Researcher: The target is methylated-DNA--[protein]-cysteine S-methyltransferase, a DNA repair protein. The site is a short helix and its flanking loops, and the binder is an antibody Fv.

Target: MTEFQQLCYKTLKEKVPAGKVITYGGLAKLINHPNAYRAVGSAMNKNPFAPEVPCHRVVKSNGDLGKFAYDISLKVKRLEEESVLVENGKVVDFKKICI

Starting Fv: VH: QVQLQQSDAELVKPGASVKISCKASGYNFTAHRMHWAKQKPEQGLEWIGYIIPKSGRTKYNEKFKGKATLTADKSSSTAYMQLNSLTSEDSAVYFCKRSYFDHWGQGTTLTVSS VL: DIQMTQSPASLSVSVGETVTITCRASENIYKNLAWYQQKQGKSPQLLVYAASKLADGVPSRFSGSGSGTQYSLKINSLQSEDFGSYYCQHEDYNSSTFGGGTRLEIK

Predicted starting complex, target first:
Amino acid sequence: MTEFQQLCYKTLKEKVPAGKVITYGGLAKLINHPNAYRAVGSAMNKNPFAPEVPCHRVVKSNGDLGKFAYDISLKVKRLEEESVLVENGKVVDFKKICI
Amino acid sequence: QVQLQQSDAELVKPGASVKISCKASGYNFTAHRMHWAKQKPEQGLEWIGYIIPKSGRTKYNEKFKGKATLTADKSSSTAYMQLNSLTSEDSAVYFCKRSYFDHWGQGTTLTVSS
Amino acid sequence: DIQMTQSPASLSVSVGETVTITCRASENIYKNLAWYQQKQGKSPQLLVYAASKLADGVPSRFSGSGSGTQYSLKINSLQSEDFGSYYCQHEDYNSSTFGGGTRLEIK
């Protein structure tokens, strides 16, 4: 597991609580690698510590989950268990709950 | 522990309507979608649709639009499915289930007898 | 709408044999697939979710695999309690679709 992945997972676990979400770009900015949103995406896809490291809370801009991402059913289940609703592939009330 | 308790079996005449209930307990009812499925004897399962109890928003399999109406009562933690204009083709066991690979109700047998 | 094609429709096998059941989706479903066991007169019971993750309490002789449009459930060393019906299901935030089912019978 790379130092970059460890930084992503640690920051996500510590800074994005249940009921909140963050964008891939937002997490990249939070770890001081603001242009690394693709690398953040790769780290989320490779996360072996779900759901303790809560990669399900990382979403695209404007709360979009992506139409056909792997494990999308599990992602939506975990979000909705935390009272983060998903409609039409987007997080409801995104601006209110985005970090 | 999560439980989904469905209403008792129904025997009804063609042309009637029926409302099947699914009472949820052991979890936050508004935090999970509720799906409904149909299973005819010697046939597989068919997805009918879901309801999001918090908002009341529904989505239906095209085959069941106009046949099924899904509602939820947050105060009683109960989801409902109404089936209209019943025919013998509607005779089946109907299940509620929580979304995303989760708990099932025990099933409600509907018999439409001419 | 996504179509799920499950095969075979039925199998007659003996205890101790290994069984493979398949589901083919009409398009990529990105591992959003579950497998259920259903005994006669009972509700379906979850065996596998997310294509390959074993549900709690399910014996390790059950395993799921696949990606894209092709998915399989494997039962190693079949036990007498494994006879019944099996279904695959695709589910995401848009819709849900079941396979046609497989009836597993004693030979």
């Amino acid at each position: 597991m790379t130092e970059f992945q460890q930084l992503c997972y640690k920051t996500l676990k510590e800074k994005v609580p249940a009921g909140k979400v963050i964008t891939y770009g937002g997490l990249a900015k939070l770890i001081n690698h603001p242009n690394a949103y693709r690398a953040v995406g790769s780290a989320m896809n490779k996360n072996p510590f779900a759901p303790e490291v809560p990669c399900h809370r990382v979403v695209k801009s404007n709360g979009d989950l992506g139409k056909f991402a792997y494990d999308i059913s599990l992602k939506v289940k975990r979000l909705e268990e935390e009272s983060v609703l998903v409609e039409n592939g987007k997080v409801v009330d995104f601006k209110k709950i985005c970090i | 522990q999560v439980q989904l308790q469905q209403s008792d079996a129904e025997l009804v005449k063609p042309g009637a309507s029926v409302k099947i209930s699914c009472k949820a307990s052991g979890y936050n009812f508004t935090a999970h979608r509720m799906h409904w499925a149909k299973q005819k004897p010697e046939q597989g399962l068919e997805w009918i649709g879901y309801i999001i109890p918090k908002s009341g928003r529904t989505k239906y399999n095209e085959k069941f639009k106009g046949k099924a109406t899904l509602t939820a009562d947050k105060s009683s933690s109960t989801a409902y499915m109404q089936l209209n204009s019943l025919t013998s083709e509607d005779s089946a066991v109907y299940f509620c289930k929580r979304s995303y690979f989760d708990h099932w109700g025990q099933g409600t047998t509907l018999t439409v007898s001419s | 709408d996504i179509q799920m094609t499950q095969s075979p429709a039925s199998l007659s096998v003996s205890v101790g044999e290994t069984v493979t059941i398949t589901c083919r989706a009409s398009e990529n479903i990105y591992k959003n697939l579950a497998w259920y066991q259903q005994k006669q007169g009972k509700s379906p019971q979850l065996l596998v979710y997310a294509a390959s993750k074993l549900a709690d309490g399910v014996p390790s002789r059950f395993s799921g695999s696949g990606s894209g449009t092709q998915y399989s459930l494997k039962i190693n060393s079949l036990q007498s309690e494994d006879f019944g019906s099996y279904y695959c299901q695709h589910e995401d935030y848009n819709s849900s679709t079941f396979g046609g089912g497989t009836r597993l019978e004693i030979k």

Modeller: Every structure and outcome here is a computational prediction, with no experiment behind it. Numbering is sequential along each chain. H: and L: mark the heavy and light chains, and unprefixed residues are the target's. Each mutant is compared with the parent, the best design so far.

Researcher: What about H:S55E with H:Y100K? H:S55 in CDR-H2 grazes E87, and H:Y100 in CDR-H3 rests on the helix at S73, V76 and K77.

Modeller: Predicted affinity falls sharply, and no reliable pose emerges. Each substitution may bring like charges together, glutamate near E87 and lysine near K77.

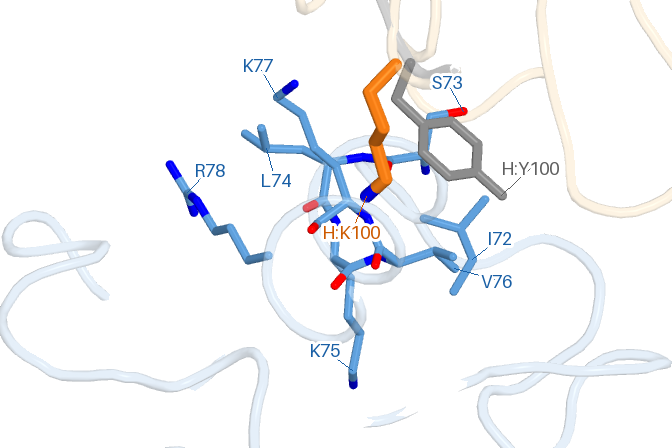
H:Y100K overlaid on the parent's pose near S73, V76 and K77, with the old side chain gray, the new one orange and the target blue. Dashes in these pictures mark polar contacts in a single prediction; some don't hold up in repeat predictions, and the text doesn't count them.

Researcher: And H:Y100F with L:Y30F? L:Y30 in CDR-L1 lies against F68 and Y70 and shares a backbone hydrogen bond with D71.

Modeller: The pair underperforms in silico, with an uncertain pose. Both rings lose a hydroxyl, but the contacts don't explain the result.

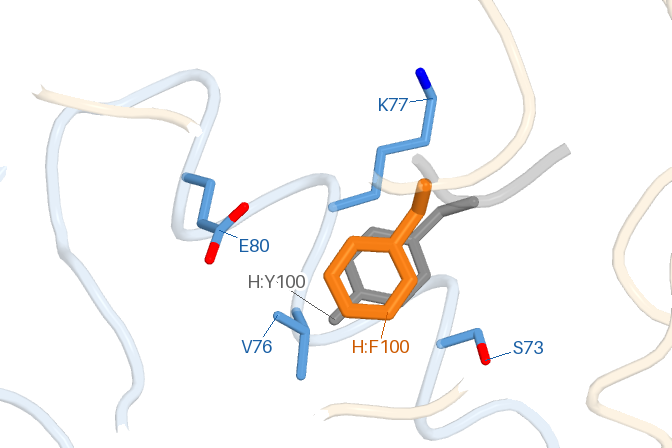
H:Y100F beside S73, V76, K77 and E80.

Researcher: H:R57N with L:Y93F? H:R57 in CDR-H2 forms a salt bridge with E87, while L:Y93 in CDR-L3 touches I72, V76, N88 and G89.

Modeller: That comes out behind in the prediction, without a dependable pose. Losing either the charge or the hydroxyl could be responsible.

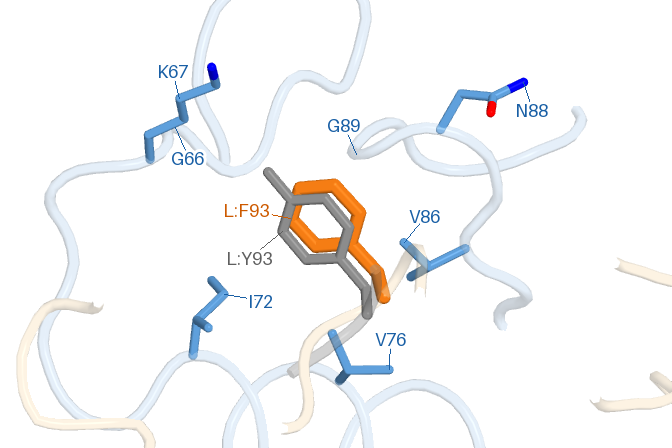
L:Y93F among I72, V76, N88 and G89.

Researcher: H:S99R alone? This CDR-H3 serine only brushes K77.

Modeller: It is predicted to be harmful, and the placement is unclear. Arginine may fit poorly among its present neighbours, since H:R33 already pairs with nearby E80.

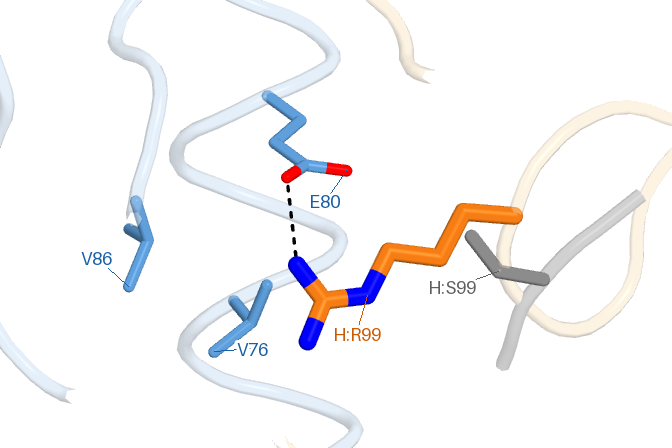
H:S99R near V76, E80 and V86.

Researcher: What of H:R33Y with H:Y100L? Besides that salt bridge, H:R33 in CDR-H1 hydrogen-bonds to the V86 backbone. H:Y100 still covers S73, V76 and K77.

Modeller: Predicted affinity rises, and this becomes the parent. H:Y33 keeps the V86 bond and leans on L85, while leucine covers the same three helix residues. H:N28 and H:A31 reach S83, and H:H32 bonds to the E80 backbone. Better seating of CDR-H1 may outweigh the lost salt bridge, though neither substitution is isolated.

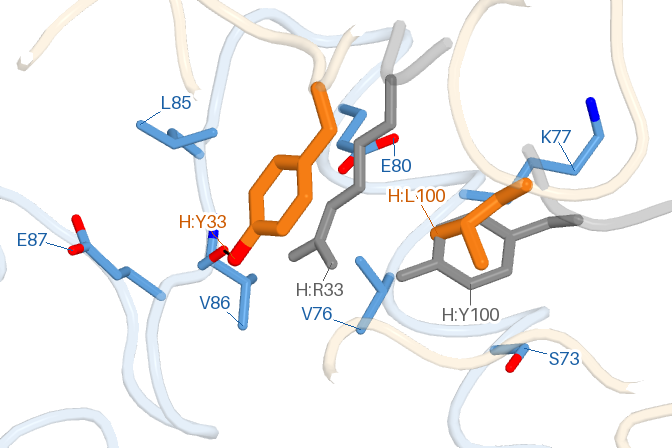
H:R33Y and H:Y100L with S73, V76, K77, E80, L85 and V86.

Researcher: H:S55G, at the serine that skims E87?

Modeller: Predicted affinity is essentially unchanged, so the parent stays. Glycine makes no lasting contact, and although H:R98 gains a salt bridge with E81, the serine seems to contribute little.

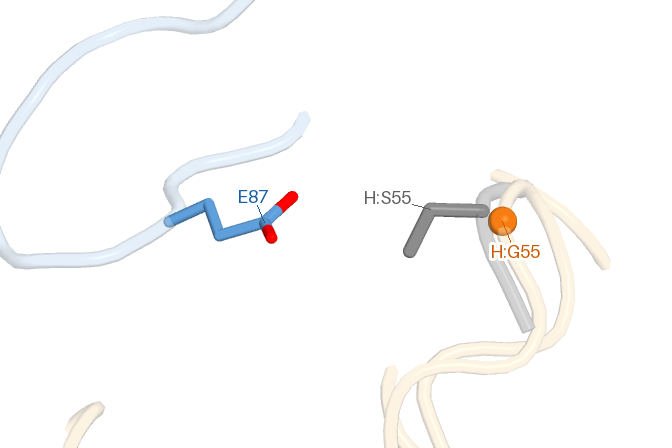
H:S55G beside E87.

Researcher: H:H32Y with H:I52G? The CDR-H1 histidine hydrogen-bonds to the side chain and backbone of E80. H:I52 in CDR-H2 sits against L85 and E87.

Modeller: The mutant falls far behind in the prediction and has no trustworthy pose. Tyrosine may be too large for the histidine's place, and glycine gives up a hydrophobic side chain.

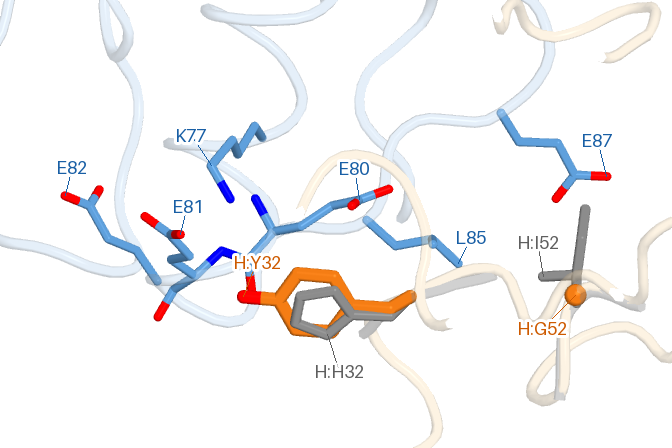
H:H32Y and H:I52G overlaid on the parent's pose near E80, E81, L85 and E87.

Researcher: H:S99R with H:L100Y? H:S99 now hydrogen-bonds to E80, and the leucine contacts S73, V76 and K77.

Modeller: This outperforms the parent in silico and replaces it. H:R99 forms a salt bridge with E80 and bonds to the V86 backbone, while H:Y100 covers S73 and V76. H:R98 pairs with E81 and L:Y93 bonds to the G66 backbone, though L:Y30 loses its D71 bond. This design differs from the earlier H:S99R mutant only by H:R33Y, so H:R99 probably needs H:R33 to vacate its role.

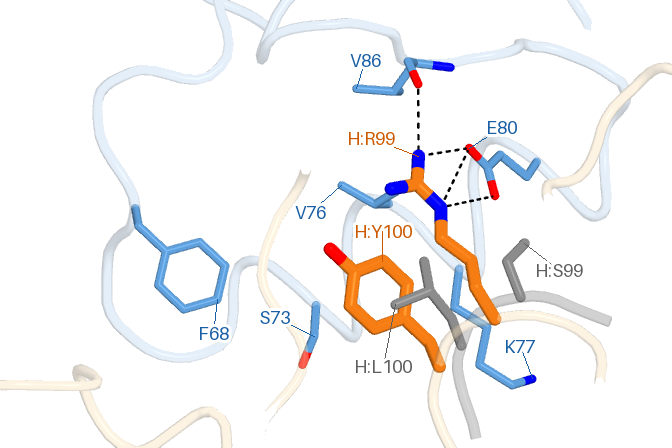
H:S99R and H:L100Y with S73, V76, K77, E80 and V86.

Researcher: H:R57Q, where the arginine still pairs with E87?

Modeller: It is predicted to be harmless but no gain, and isn't kept. Glutamine has no stable target contact. The salt bridge looks dispensable, perhaps because water competes for it.

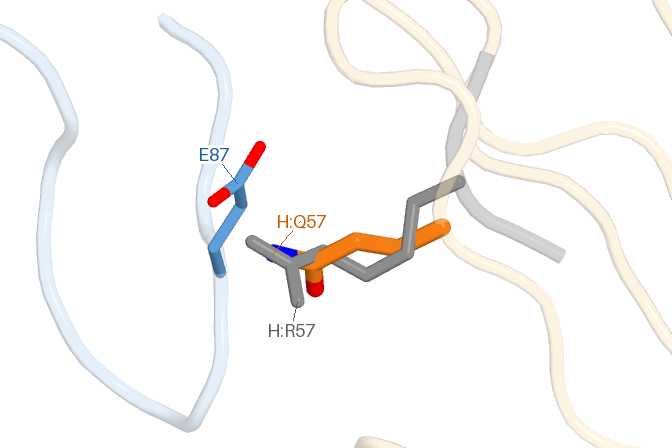
H:R57Q beside E87.

Researcher: L:I29R in CDR-L1 with L:D92E in CDR-L3? Neither original residue touches the target consistently.

Modeller: Predicted affinity falls steeply. The new residues don't engage it either, yet H:R98 loses E81 and H:F101 loses K77. The effect is probably indirect, since position 29 often anchors its loop in the antibody core, where arginine fits badly.

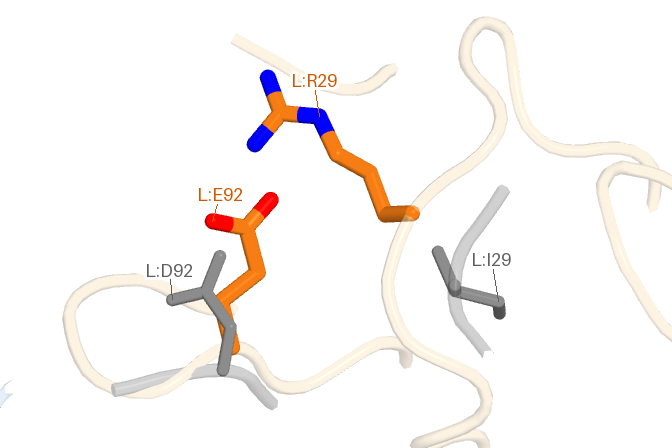
L:I29R and L:D92E, with the parent overlaid on the new pose and no target residue close enough to draw.

Researcher: H:P53A with H:D102N? The CDR-H2 proline has no regular contact. H:D102 in CDR-H3 forms a salt bridge with K77, though it lies near the like-charged E81.

Modeller: The pair is predicted to be very harmful. Neither replacement holds the target, and the H:R98 bridge to E81 goes too, despite a new one between L:K53 and D71. Neutralizing the aspartate plausibly unsettles this charge network, but removing proline could also reshape CDR-H2.

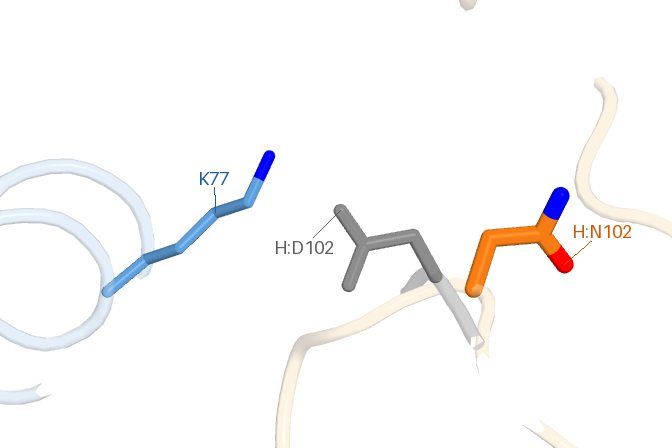
H:D102N beside K77.

Researcher: H:Y100K by itself, where tyrosine covers S73 and V76?

Modeller: It underperforms badly in silico, with no settled pose. Lysine likely puts a charge against hydrophobic V76 and close to positive K77. This substitution alone could account for the earlier result with H:S55E.

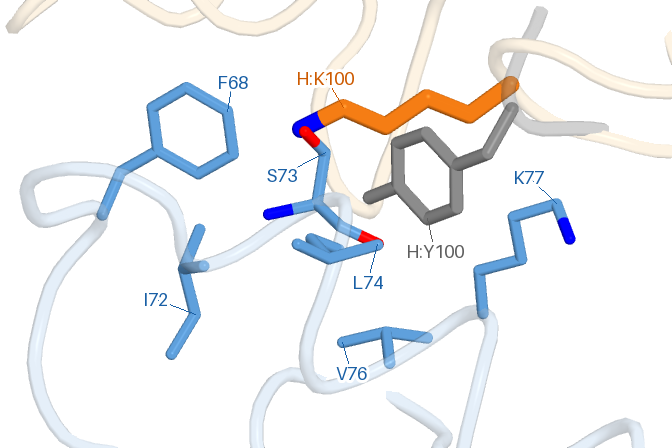
H:Y100K overlaid on the parent's pose near S73, V76 and K77.

Researcher: L:K31M? This CDR-L1 lysine lies along Y70.

Modeller: It comes out level in the prediction, and the parent stands. Methionine keeps the Y70 contact, although H:Y33 loses its V86 bond. The ring seems to need only a long side chain against it, charged or not.

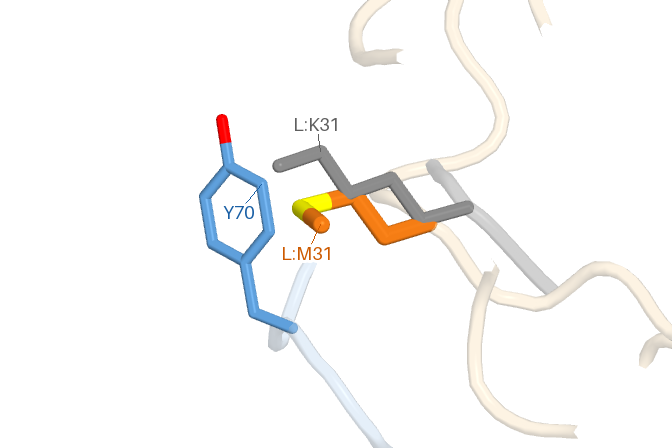
L:K31M beside Y70.

Researcher: H:Y100R with L:N94R? The tyrosine is on S73 and V76, and the CDR-L3 asparagine just reaches N88.

Modeller: Predicted affinity falls a long way, and the pose is unresolved. H:R100 may share lysine's problem, but L:N94R could contribute.

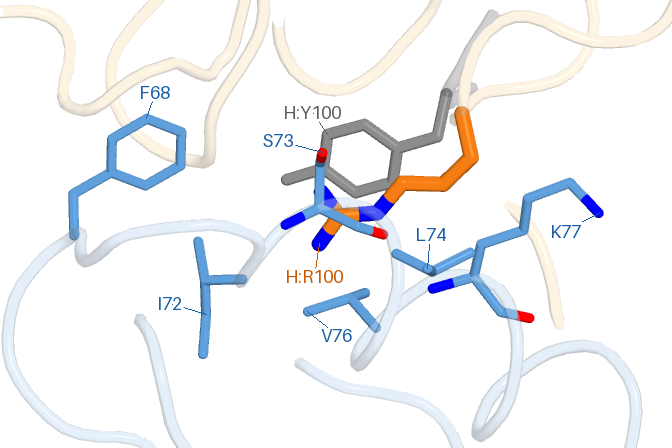
H:Y100R overlaid on the parent's pose near S73, V76 and K77.

Researcher: And H:Y100E with H:D102W, replacing that same tyrosine and the aspartate paired with K77?

Modeller: That lands far behind in the prediction, with no convincing pose. Glutamate may be costly to bury against V76, and tryptophan cannot form the salt bridge. Their effects can't be separated.

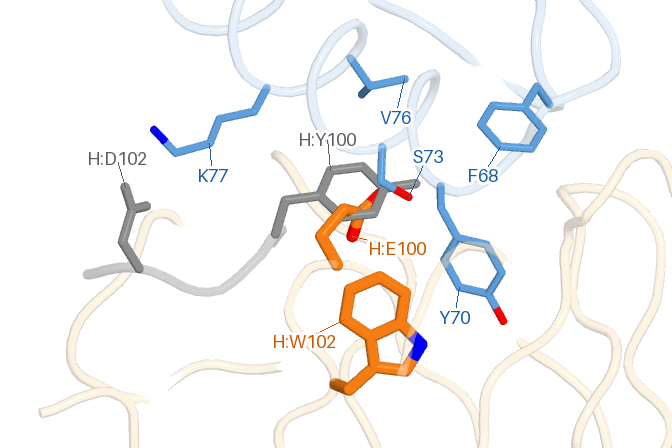
H:Y100E and H:D102W near S73, V76 and K77.

Researcher: H:H32Y alone? The histidine now nestles against E80 and E81 and bonds to the E80 backbone.

Modeller: It is predicted to be severely harmful even without H:I52G, and no firm pose forms. The larger ring probably crowds the end of the helix and can't reproduce the histidine's bond.

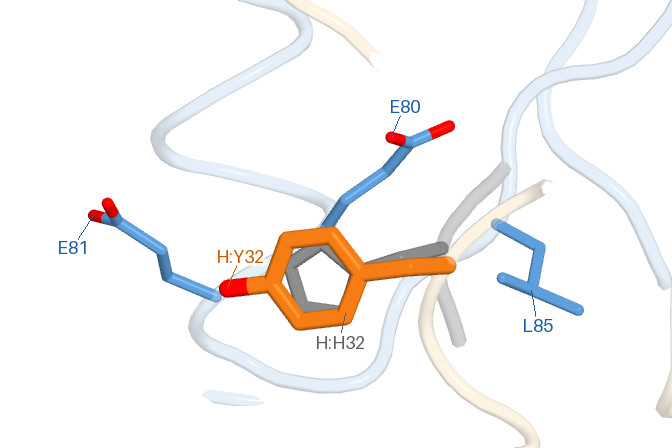
H:H32Y beside E80, E81 and L85.

Researcher: H:F101W? This CDR-H3 phenylalanine lies across S73, L74 and K77.

Modeller: The mutant comes out ahead in the prediction and is the new parent. Tryptophan touches the same three residues, H:Y100 gains packing and a backbone hydrogen bond with K77, and L:N32 settles against S73. The broader ring likely covers the helix more fully and seats its neighbours.

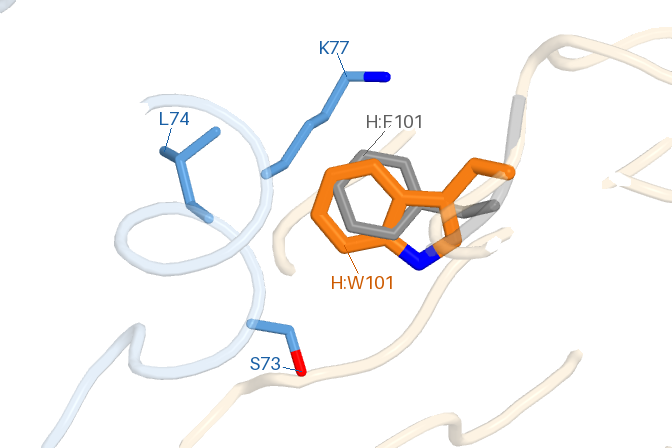
H:F101W against S73, L74 and K77.

Researcher: H:W101F with L:Y93T? The tryptophan spans S73, L74 and K77. L:Y93 now fills a pocket of L65, G66, K67, I72, V76, V86 and G89, bonding to the G66 backbone.

Modeller: Predicted affinity falls heavily. Threonine only grazes V76, V86 and G89, phenylalanine misses L74, and H:Y100 loses its K77 bond. The reversion presumably gives back the tryptophan's gain, and the emptied pocket likely costs more on top.

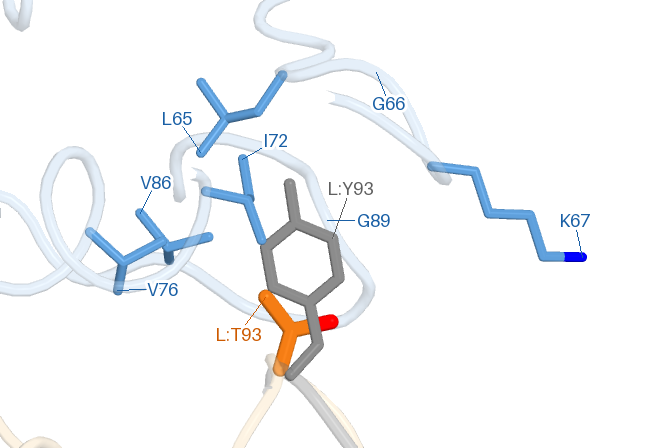
L:Y93T among L65, G66, K67, I72, V76, V86 and G89.

Researcher: Which design is best overall?

Modeller: The one carrying H:R33Y, H:S99R and H:F101W. It far outperforms the start in silico, with a confidently modelled interface.

Final Fv: VH: QVQLQQSDAELVKPGASVKISCKASGYNFTAHYMHWAKQKPEQGLEWIGYIIPKSGRTKYNEKFKGKATLTADKSSSTAYMQLNSLTSEDSAVYFCKRRYWDHWGQGTTLTVSS VL: DIQMTQSPASLSVSVGETVTITCRASENIYKNLAWYQQKQGKSPQLLVYAASKLADGVPSRFSGSGSGTQYSLKINSLQSEDFGSYYCQHEDYNSSTFGGGTRLEIK

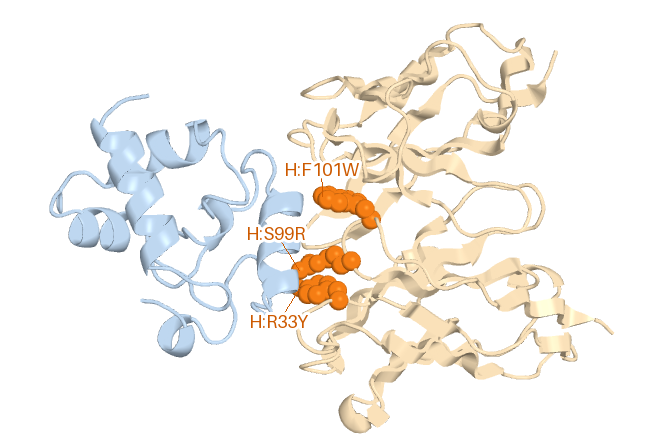
The final complex, with the target pale blue, the binder pale orange and side chains that differ from the start as orange spheres.

Researcher: So what does this target want from a binder?

Modeller: The predictions favor broad, uncharged side chains on the helix from S73 to K77: tryptophan at H:101, and tyrosine at H:100, where leucine also appears workable. They favor tyrosine at L:93, filling the pocket and reaching the G66 backbone. Around E80 they favor a compact histidine at H:32 and arginine at H:99, provided H:33 gives up its own arginine, here for a tyrosine against L85. H:D102 opposite K77 seems worth keeping, though it was only changed alongside other residues. H:55, H:57 and L:31 look tolerant.

They argue against charge at H:100, tyrosine at H:32, two arginines competing for E80 and, less certainly, shrinking L:Y93 or disturbing residues that may support the loops, such as L:I29.